Engineer: The target is ferrous iron transport protein A from Planctomycetia: MKTQKEKPMVLTNAKKGNVYRIANIDVNESLLGKLASLGLIPGAEVEILQGSVHGASLVLCKGAQFALGRGLANQIQLDD

The starting design is a nanobody, numbered sequentially along its chain: QVQLVESGGGLVQAGGSLRLSCAASGFTLSDKYTWWYRQAPGKEREWVAAILGKRGSGWYADSVKGRFTISRDNAKNTVYLQMNSLKPEDTAVYYCNVIEQRRGRRALSYWGQGTQVTVSA

Predicted starting complex, target first:
Amino acid sequence: MKTQKEKPMVLTNAKKGNVYRIANIDVNESLLGKLASLGLIPGAEVEILQGSVHGASLVLCKGAQFALGRGLANQIQLDD
Amino acid sequence: QVQLVESGGGLVQAGGSLRLSCAASGFTLSDKYTWWYRQAPGKEREWVAAILGKRGSGWYADSVKGRFTISRDNAKNTVYLQMNSLKPEDTAVYYCNVIEQRRGRRALSYWGQGTQVTVSA
């Protein structure tokens, strides 16, 4: 069992209204390249506009809104 | 001791070329994600290129596609950014960032100190 300090904070656990910095995005290389082109990269700030609704999260990043399914949101590690 | 050191920056005229290096010591690059970013004075940091994972696939921002090429030499534990057809708007400090994925654990992130690239008209 991992300690709380070793467990990554992921976007699905993020609180509505808070701003977080992306630490890492652990997805396949093709998807990662596409996300990077849209501004979703390590070091970018994301604001949580709406928490999970049927497993999706709504975030604001660099002035654009993104609806992120639970699978993708679980692969986005945040600095906490 | 873990280090990333960028080098290869300098002054070049528009249309010229430079090759940046990001050399690692204390850990290996071959199975990690290496990201290049750049930052011009008074501007936000901008992603430029990435070489990802063991396959070493290269990915590029639209502003540099066709002009920049990222590669990795595993024997030298070094990632390169070959920059061709340079433009004044490419002027920036270039940083490499290496991310080590760890299954079920927080990823590790390493940064170099940056290398200045200046492109004159």

How does it sit?

Analyst: All structures and outcomes here are computed predictions, not measurements. The nanobody's Tyr33 and Trp35 in CDR1, Trp47 in the framework, and Leu52 and Trp59 in CDR2 gather around the target's helix from Glu29 to Ala36. Its Ile99 and Gln101 in CDR3 meet target Asn24, while Arg102, Arg105 and Arg106 reach toward the target's N-terminal loop.

Engineer: What does swapping the nanobody's Trp35 to Val do?

Analyst: It ranks lower than the start. Trp35 lies against target Leu32, Ala36, Ile41 and Pro42, and with Val there is no reliable docking arrangement. Valine is probably too small to span that hydrophobic patch.

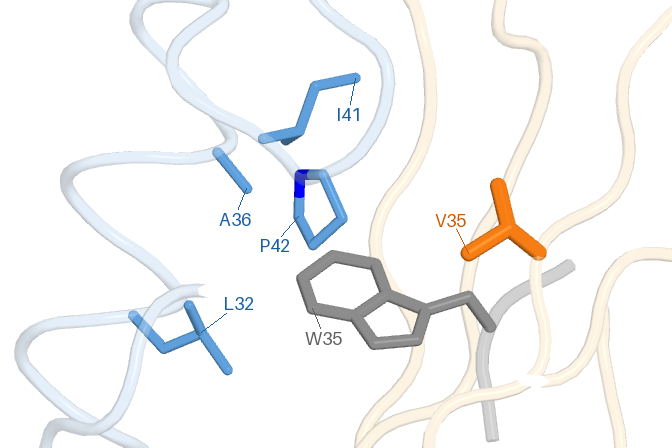
Trp35 to Val beside target Leu32, Ala36, Ile41 and Pro42, with the old side chain gray, the new orange and the target blue. These views use one predicted model apiece and draw its polar contacts as dashes; the text follows the consensus of the predictions, so the two can differ.

Engineer: How about Gly53 to Tyr with Arg102 to Pro?

Analyst: Predicted affinity is far lower, and the placement becomes uncertain. In the start, Gly53 in CDR2 grazes target Glu29, and Arg102 forms a salt bridge with target Glu6. Tyrosine may crowd the helix, while proline removes the charge and restricts the loop. Either could be responsible.

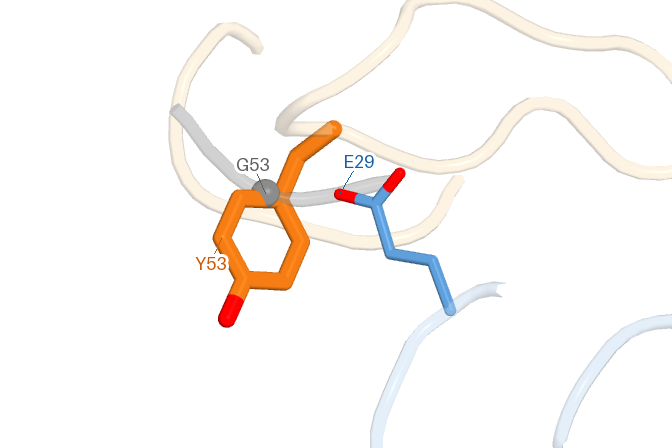
Gly53 to Tyr beside target Glu29.

Engineer: And Leu52 to Tyr?

Analyst: That variant ranks far lower, with no dependable model of the complex. Leu52 rests against target Glu29 and Leu32. The space seems to suit a compact hydrophobic side chain better than a long ring with a polar tip.

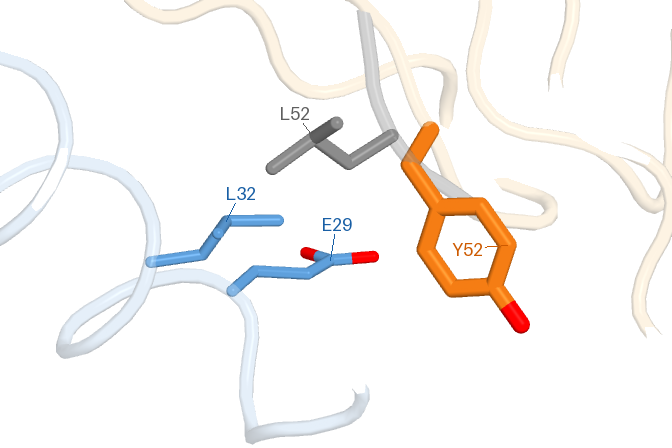
Leu52 to Tyr, overlaid on the earlier pose, near target Glu29 and Leu32.

Engineer: What happens with Tyr33 to Phe and Arg102 to Tyr?

Analyst: The pair ranks far lower and has no convincing fit. Phe keeps the ring that Tyr33 sets against target Leu32, dropping only the hydroxyl. Tyr102 cannot form the salt bridge to target Glu6, which looks like the larger chemical change, though the effects aren't separated.

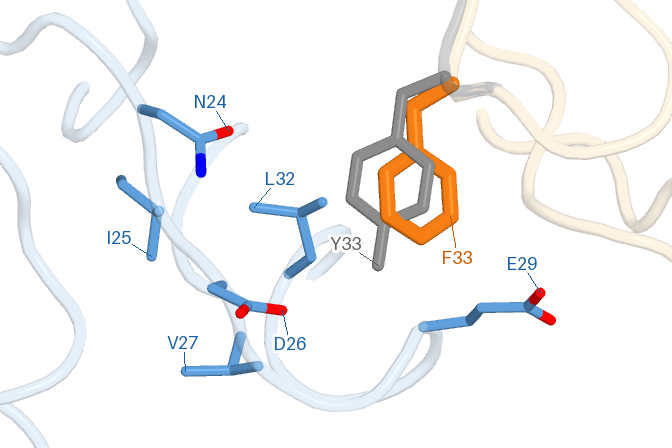
Tyr33 to Phe, overlaid on the earlier pose, near target Asn24 to Val27, Glu29 and Leu32.

Engineer: How does Arg106 to Trp fare?

Analyst: Its predicted affinity is lower. Arg106 hydrogen-bonds to the backbone of target Lys5, Glu6 and Lys7, lies along Lys7 and Pro8, and pairs with Asp80. Trp keeps the Lys5 bond and spreads over target Gln4, Lys7, Pro8, Met9, Gln77 and Leu78, but gives up the other polar links. A salt bridge from framework Glu44 to target Lys62 also goes. Broader packing apparently doesn't repay those losses.

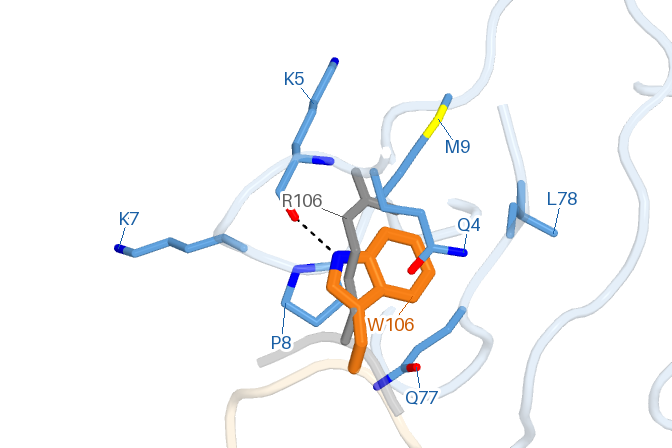
Arg106 to Trp among target Gln4, Lys5, Lys7, Pro8, Met9, Gln77 and Leu78.

Engineer: Take Gly53 to Thr together with Ser57 to Thr.

Analyst: This ranks below the start. Thr53 gains a backbone hydrogen bond to target Glu29, but Thr57 loses the one Ser57 makes to that residue. Threonine still has a hydroxyl, so its branching may prevent the same geometry, though the swap at 53 could also be the cost.

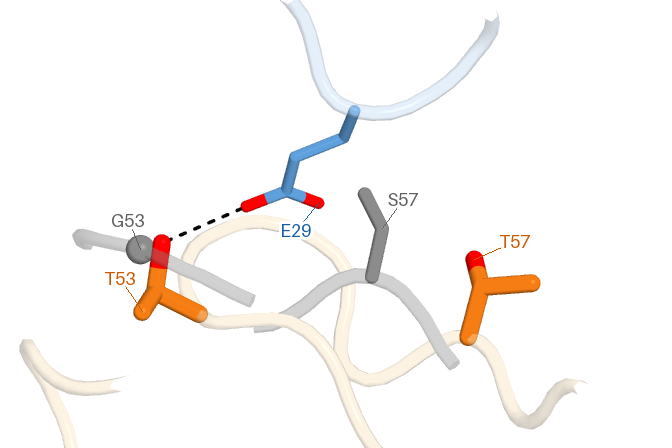
Gly53 to Thr and Ser57 to Thr around target Glu29.

Engineer: What about Tyr33 to Phe with Arg102 to Ser?

Analyst: Predicted affinity falls a long way, and the binding mode is unresolved. Serine is small and uncharged, so it cannot replace the salt bridge to target Glu6. If position 102 is the cause, bulk alone isn't the explanation, but Phe33, replacing the tyrosine on target Leu32, remains a suspect too.

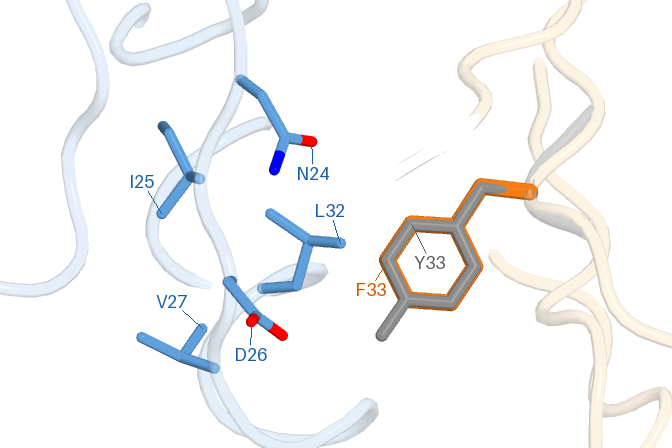
Tyr33 to Phe, overlaid on the earlier pose, near target Asn24 to Val27 and Leu32.

Engineer: And Arg102 to Glu with Gly104 to Leu?

Analyst: Far lower in the ranking, without a trustworthy pose. Glu102 would put a negative charge where arginine pairs with target Glu6. Gly104 only brushes target Glu6 and Pro8, and leucine may hinder the CDR3 turn. Losing Arg102 is a recurring feature of these large drops, though always alongside another swap.

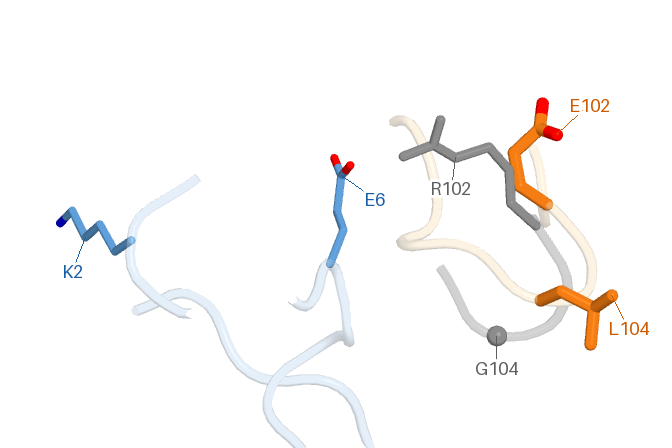
Arg102 to Glu and Gly104 to Leu near target Lys2 and Glu6.

Engineer: Where does Arg55 to Asp with Arg105 to Tyr land?

Analyst: It ranks lower. Arg55 in CDR2 hardly reaches target Glu29, and Asp brings a like charge close to it, which probably repels. Position 105 trades its salt bridge with target Glu6 for a backbone hydrogen bond to target Gln77. The nanobody's Gly53 gains a backbone bond to Glu29, but its Glu44 and Trp59 lose target Lys62 and Ser30, respectively.

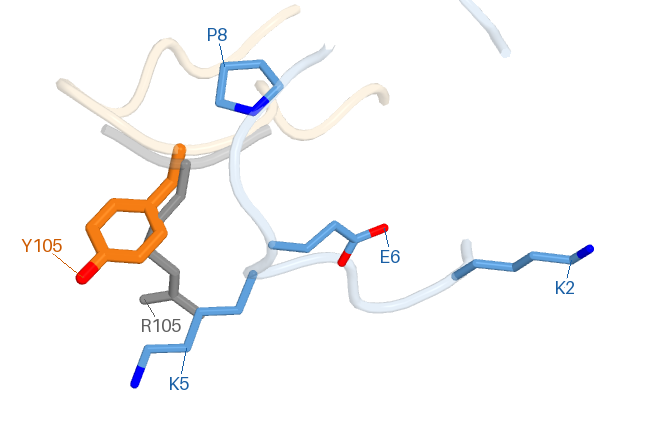
Arg105 to Tyr near target Lys2, Lys5, Glu6 and Pro8.

Engineer: Suppose we take Ile99 to Phe and Ala107 to Met.

Analyst: Predicted affinity is much lower, and no clear pose emerges. Both original residues sit against target Asn24. Ile99 also touches target Pro42, and the backbone of Ala107 bonds to target Gln77. Enlarging both plausibly overfills a shared space.

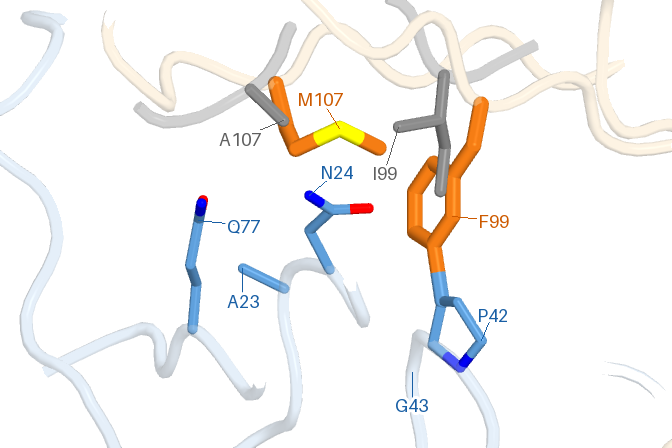
Ile99 to Phe and Ala107 to Met near target Ala23, Asn24, Pro42, Gly43 and Gln77.

Engineer: What comes of Gly58 to Ala with Arg105 to Lys?

Analyst: This variant ranks far higher and becomes the current lead, so both swaps carry forward. Position 58 in CDR2 has no consistent target contact either way. Lys105 gives up the salt bridge to target Glu6 for a backbone hydrogen bond to target Gln77. Elsewhere, the nanobody's Tyr33 reaches target Glu29, Trp59 reaches target Lys34, and Gln101 bonds to the backbone of target Ile25.

Alanine may steady CDR2, or lysine may let CDR3 settle better. Neither can take sole credit, and the Gln77 bond is not enough by itself, since the Tyr105 variant has it too.

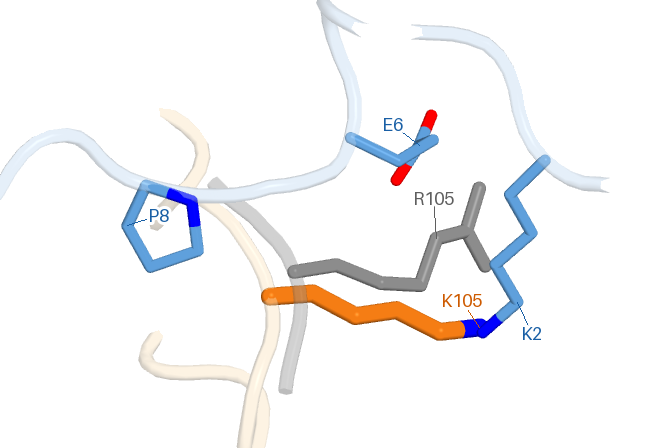
Arg105 to Lys near target Lys2, Glu6 and Pro8.

Engineer: On that design, what about Leu52 to Lys and Gln101 to Phe?

Analyst: They rank far below the current lead, leaving the docking in doubt. Lysine puts a charge where leucine meets target Leu32, and nearby Glu29 seemingly offers no rescue. Phenylalanine cannot make Gln101's side-chain hydrogen bonds at target Asn24 and Ile25. Both are plausible costs.

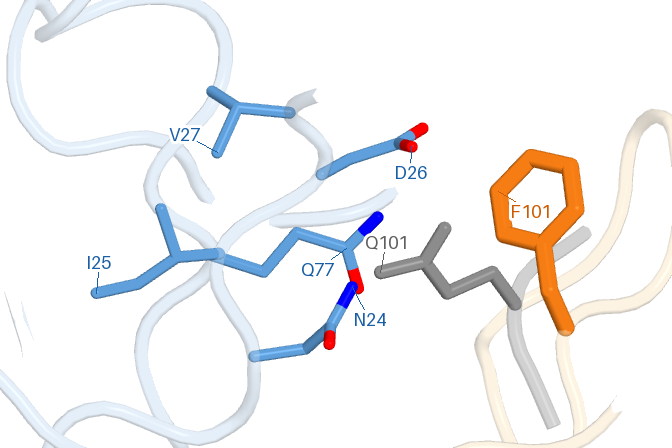
Gln101 to Phe, overlaid on the earlier pose, near target Asn24 to Val27 and Gln77.

Engineer: And Tyr33 to Asn alone?

Analyst: Predicted affinity is higher, making this the current lead, with Asn33 joining Ala58 and Lys105. Tyr33 leans on target Glu29 and Leu32, whereas Asn only skims Leu32, and the nanobody's Gln101 loses its bond to target Ile25. Those contacts don't explain the gain. A smaller, polar residue may simply fit more easily here than a ring.

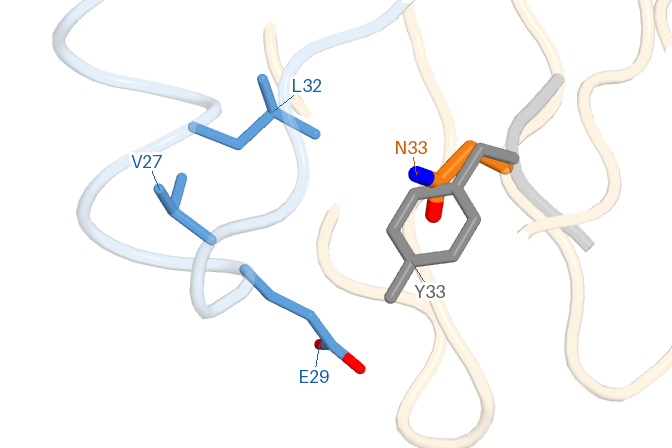
Tyr33 to Asn near target Val27, Glu29 and Leu32.

Engineer: How does Arg106 to Ser compare?

Analyst: It ranks lower. In the current lead, Arg106 bonds to the target backbone from Gln4 through Lys7 and pairs with Asp80. Serine makes only glancing contact with target Glu6, Pro8 and Gln77, presumably lacking the reach and charge. The nanobody's Lys105 also loses its Gln77 bond, and its Arg45 comes close to the like-charged target Arg21.

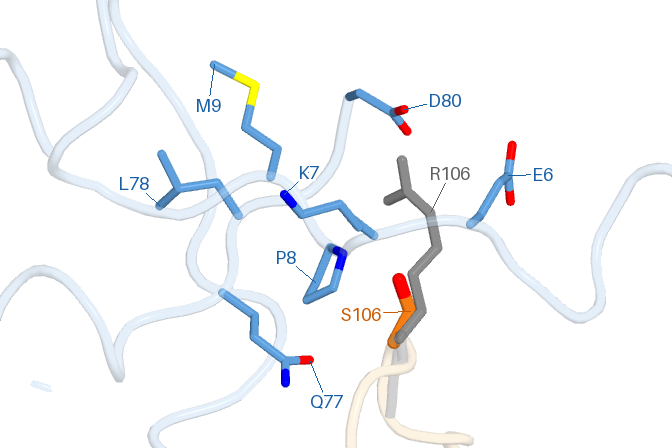
Arg106 to Ser near target Glu6 to Met9, Gln77, Leu78 and Asp80.

Engineer: What does Gly53 to Asn give?

Analyst: Lower predicted affinity. Asn both hydrogen-bonds to and presses against target Glu29, which glycine scarcely touches, so the contacts don't account for the drop. Since the Tyr53 and Thr53 variants also rank lower, CDR2 may need glycine's backbone freedom here.

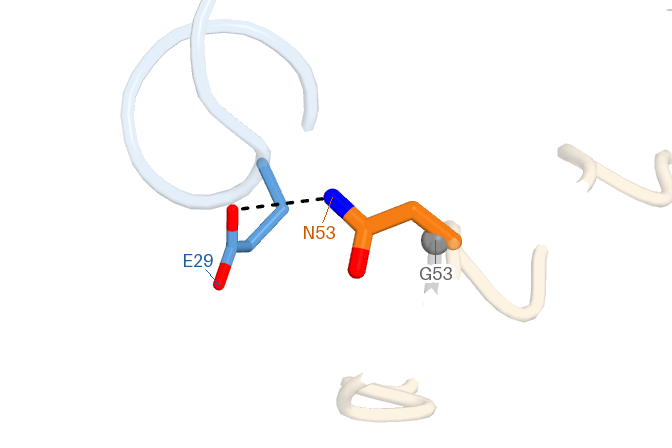
Gly53 to Asn beside target Glu29.

Engineer: And Arg106 to Phe?

Analyst: The current lead again ranks higher than the variant. Phe retains only packing against target Pro8, losing the backbone bonds and the salt bridge to target Asp80. A new hydrogen bond from the nanobody's Gln101 to target Gln77 doesn't compensate. Together with Trp and Ser, this suggests the site wants arginine's combination of length, charge and hydrogen-bond donors.

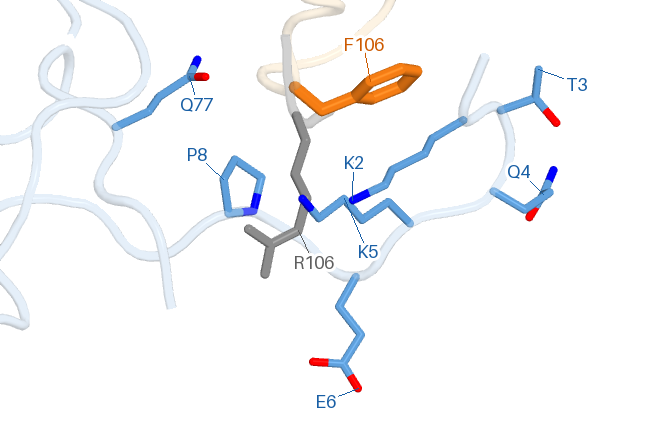
Arg106 to Phe near target Lys2 to Glu6, Pro8 and Gln77.

Engineer: What happens with Ile99 to Thr?

Analyst: Predicted affinity is lower. Threonine loses isoleucine's contact with target Pro42 and only grazes target Asn24. The nanobody's Trp35 also slips off target Ala36, and its Arg45 nears target Arg21, although Gln101 regains the Ile25 bond. Taken with the Phe99 variant, this hints at a space sized for a medium hydrophobic residue.

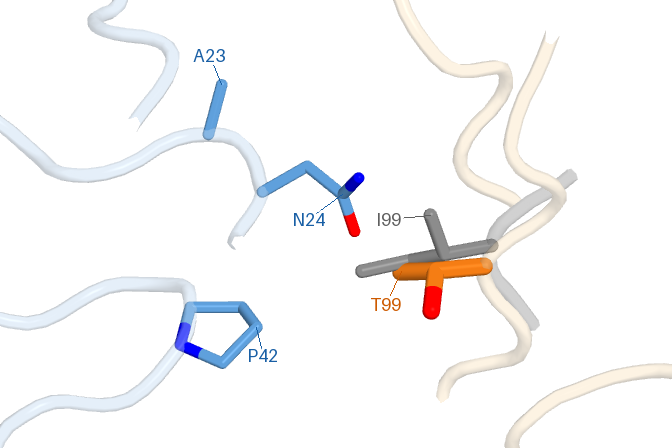
Ile99 to Thr near target Ala23, Asn24 and Pro42.

Engineer: Which design comes out best overall?

Analyst: The one carrying Tyr33 to Asn, Gly58 to Ala and Arg105 to Lys. It ranks far higher than the start, and its interface is predicted with confidence.

Its sequence is: QVQLVESGGGLVQAGGSLRLSCAASGFTLSDKNTWWYRQAPGKEREWVAAILGKRGSAWYADSVKGRFTISRDNAKNTVYLQMNSLKPEDTAVYYCNVIEQRRGKRALSYWGQGTQVTVSA

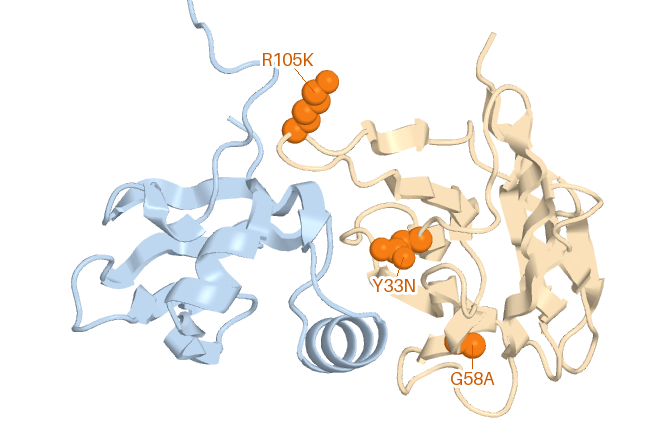
The whole final complex, with the target pale blue, the nanobody pale orange and the changed side chains as orange spheres.

Engineer: So what does this target want from a binder?

Analyst: The predictions favor hydrophobic cover for its helix and the patch around Pro42. On the nanobody, that means a large aromatic at 35, compact Leu52 and Ile99, with Trp47 and Trp59 lying along the helix. They also favor well-placed polar groups: Arg106 for the target's N-terminal backbone and Asp80, Ser57 for its Glu29, and probably Arg102 for its Glu6, though the last two rest on paired swaps. Nanobody Tyr37 bonds to the backbone of target Pro42, while the backbones of Lys105 and Ala107 engage target Gln77.

Asn is preferred to Tyr at 33, Gly at 53, and Ala58 with Lys105 as a pair. The predictions argue against shrinking 35 or 99, putting a ring at 52 or replacing Arg106, and more tentatively against crowding target Asn24 or placing acids near its Glu6 and Glu29. Extra contacts alone are a poor guide to predicted affinity here.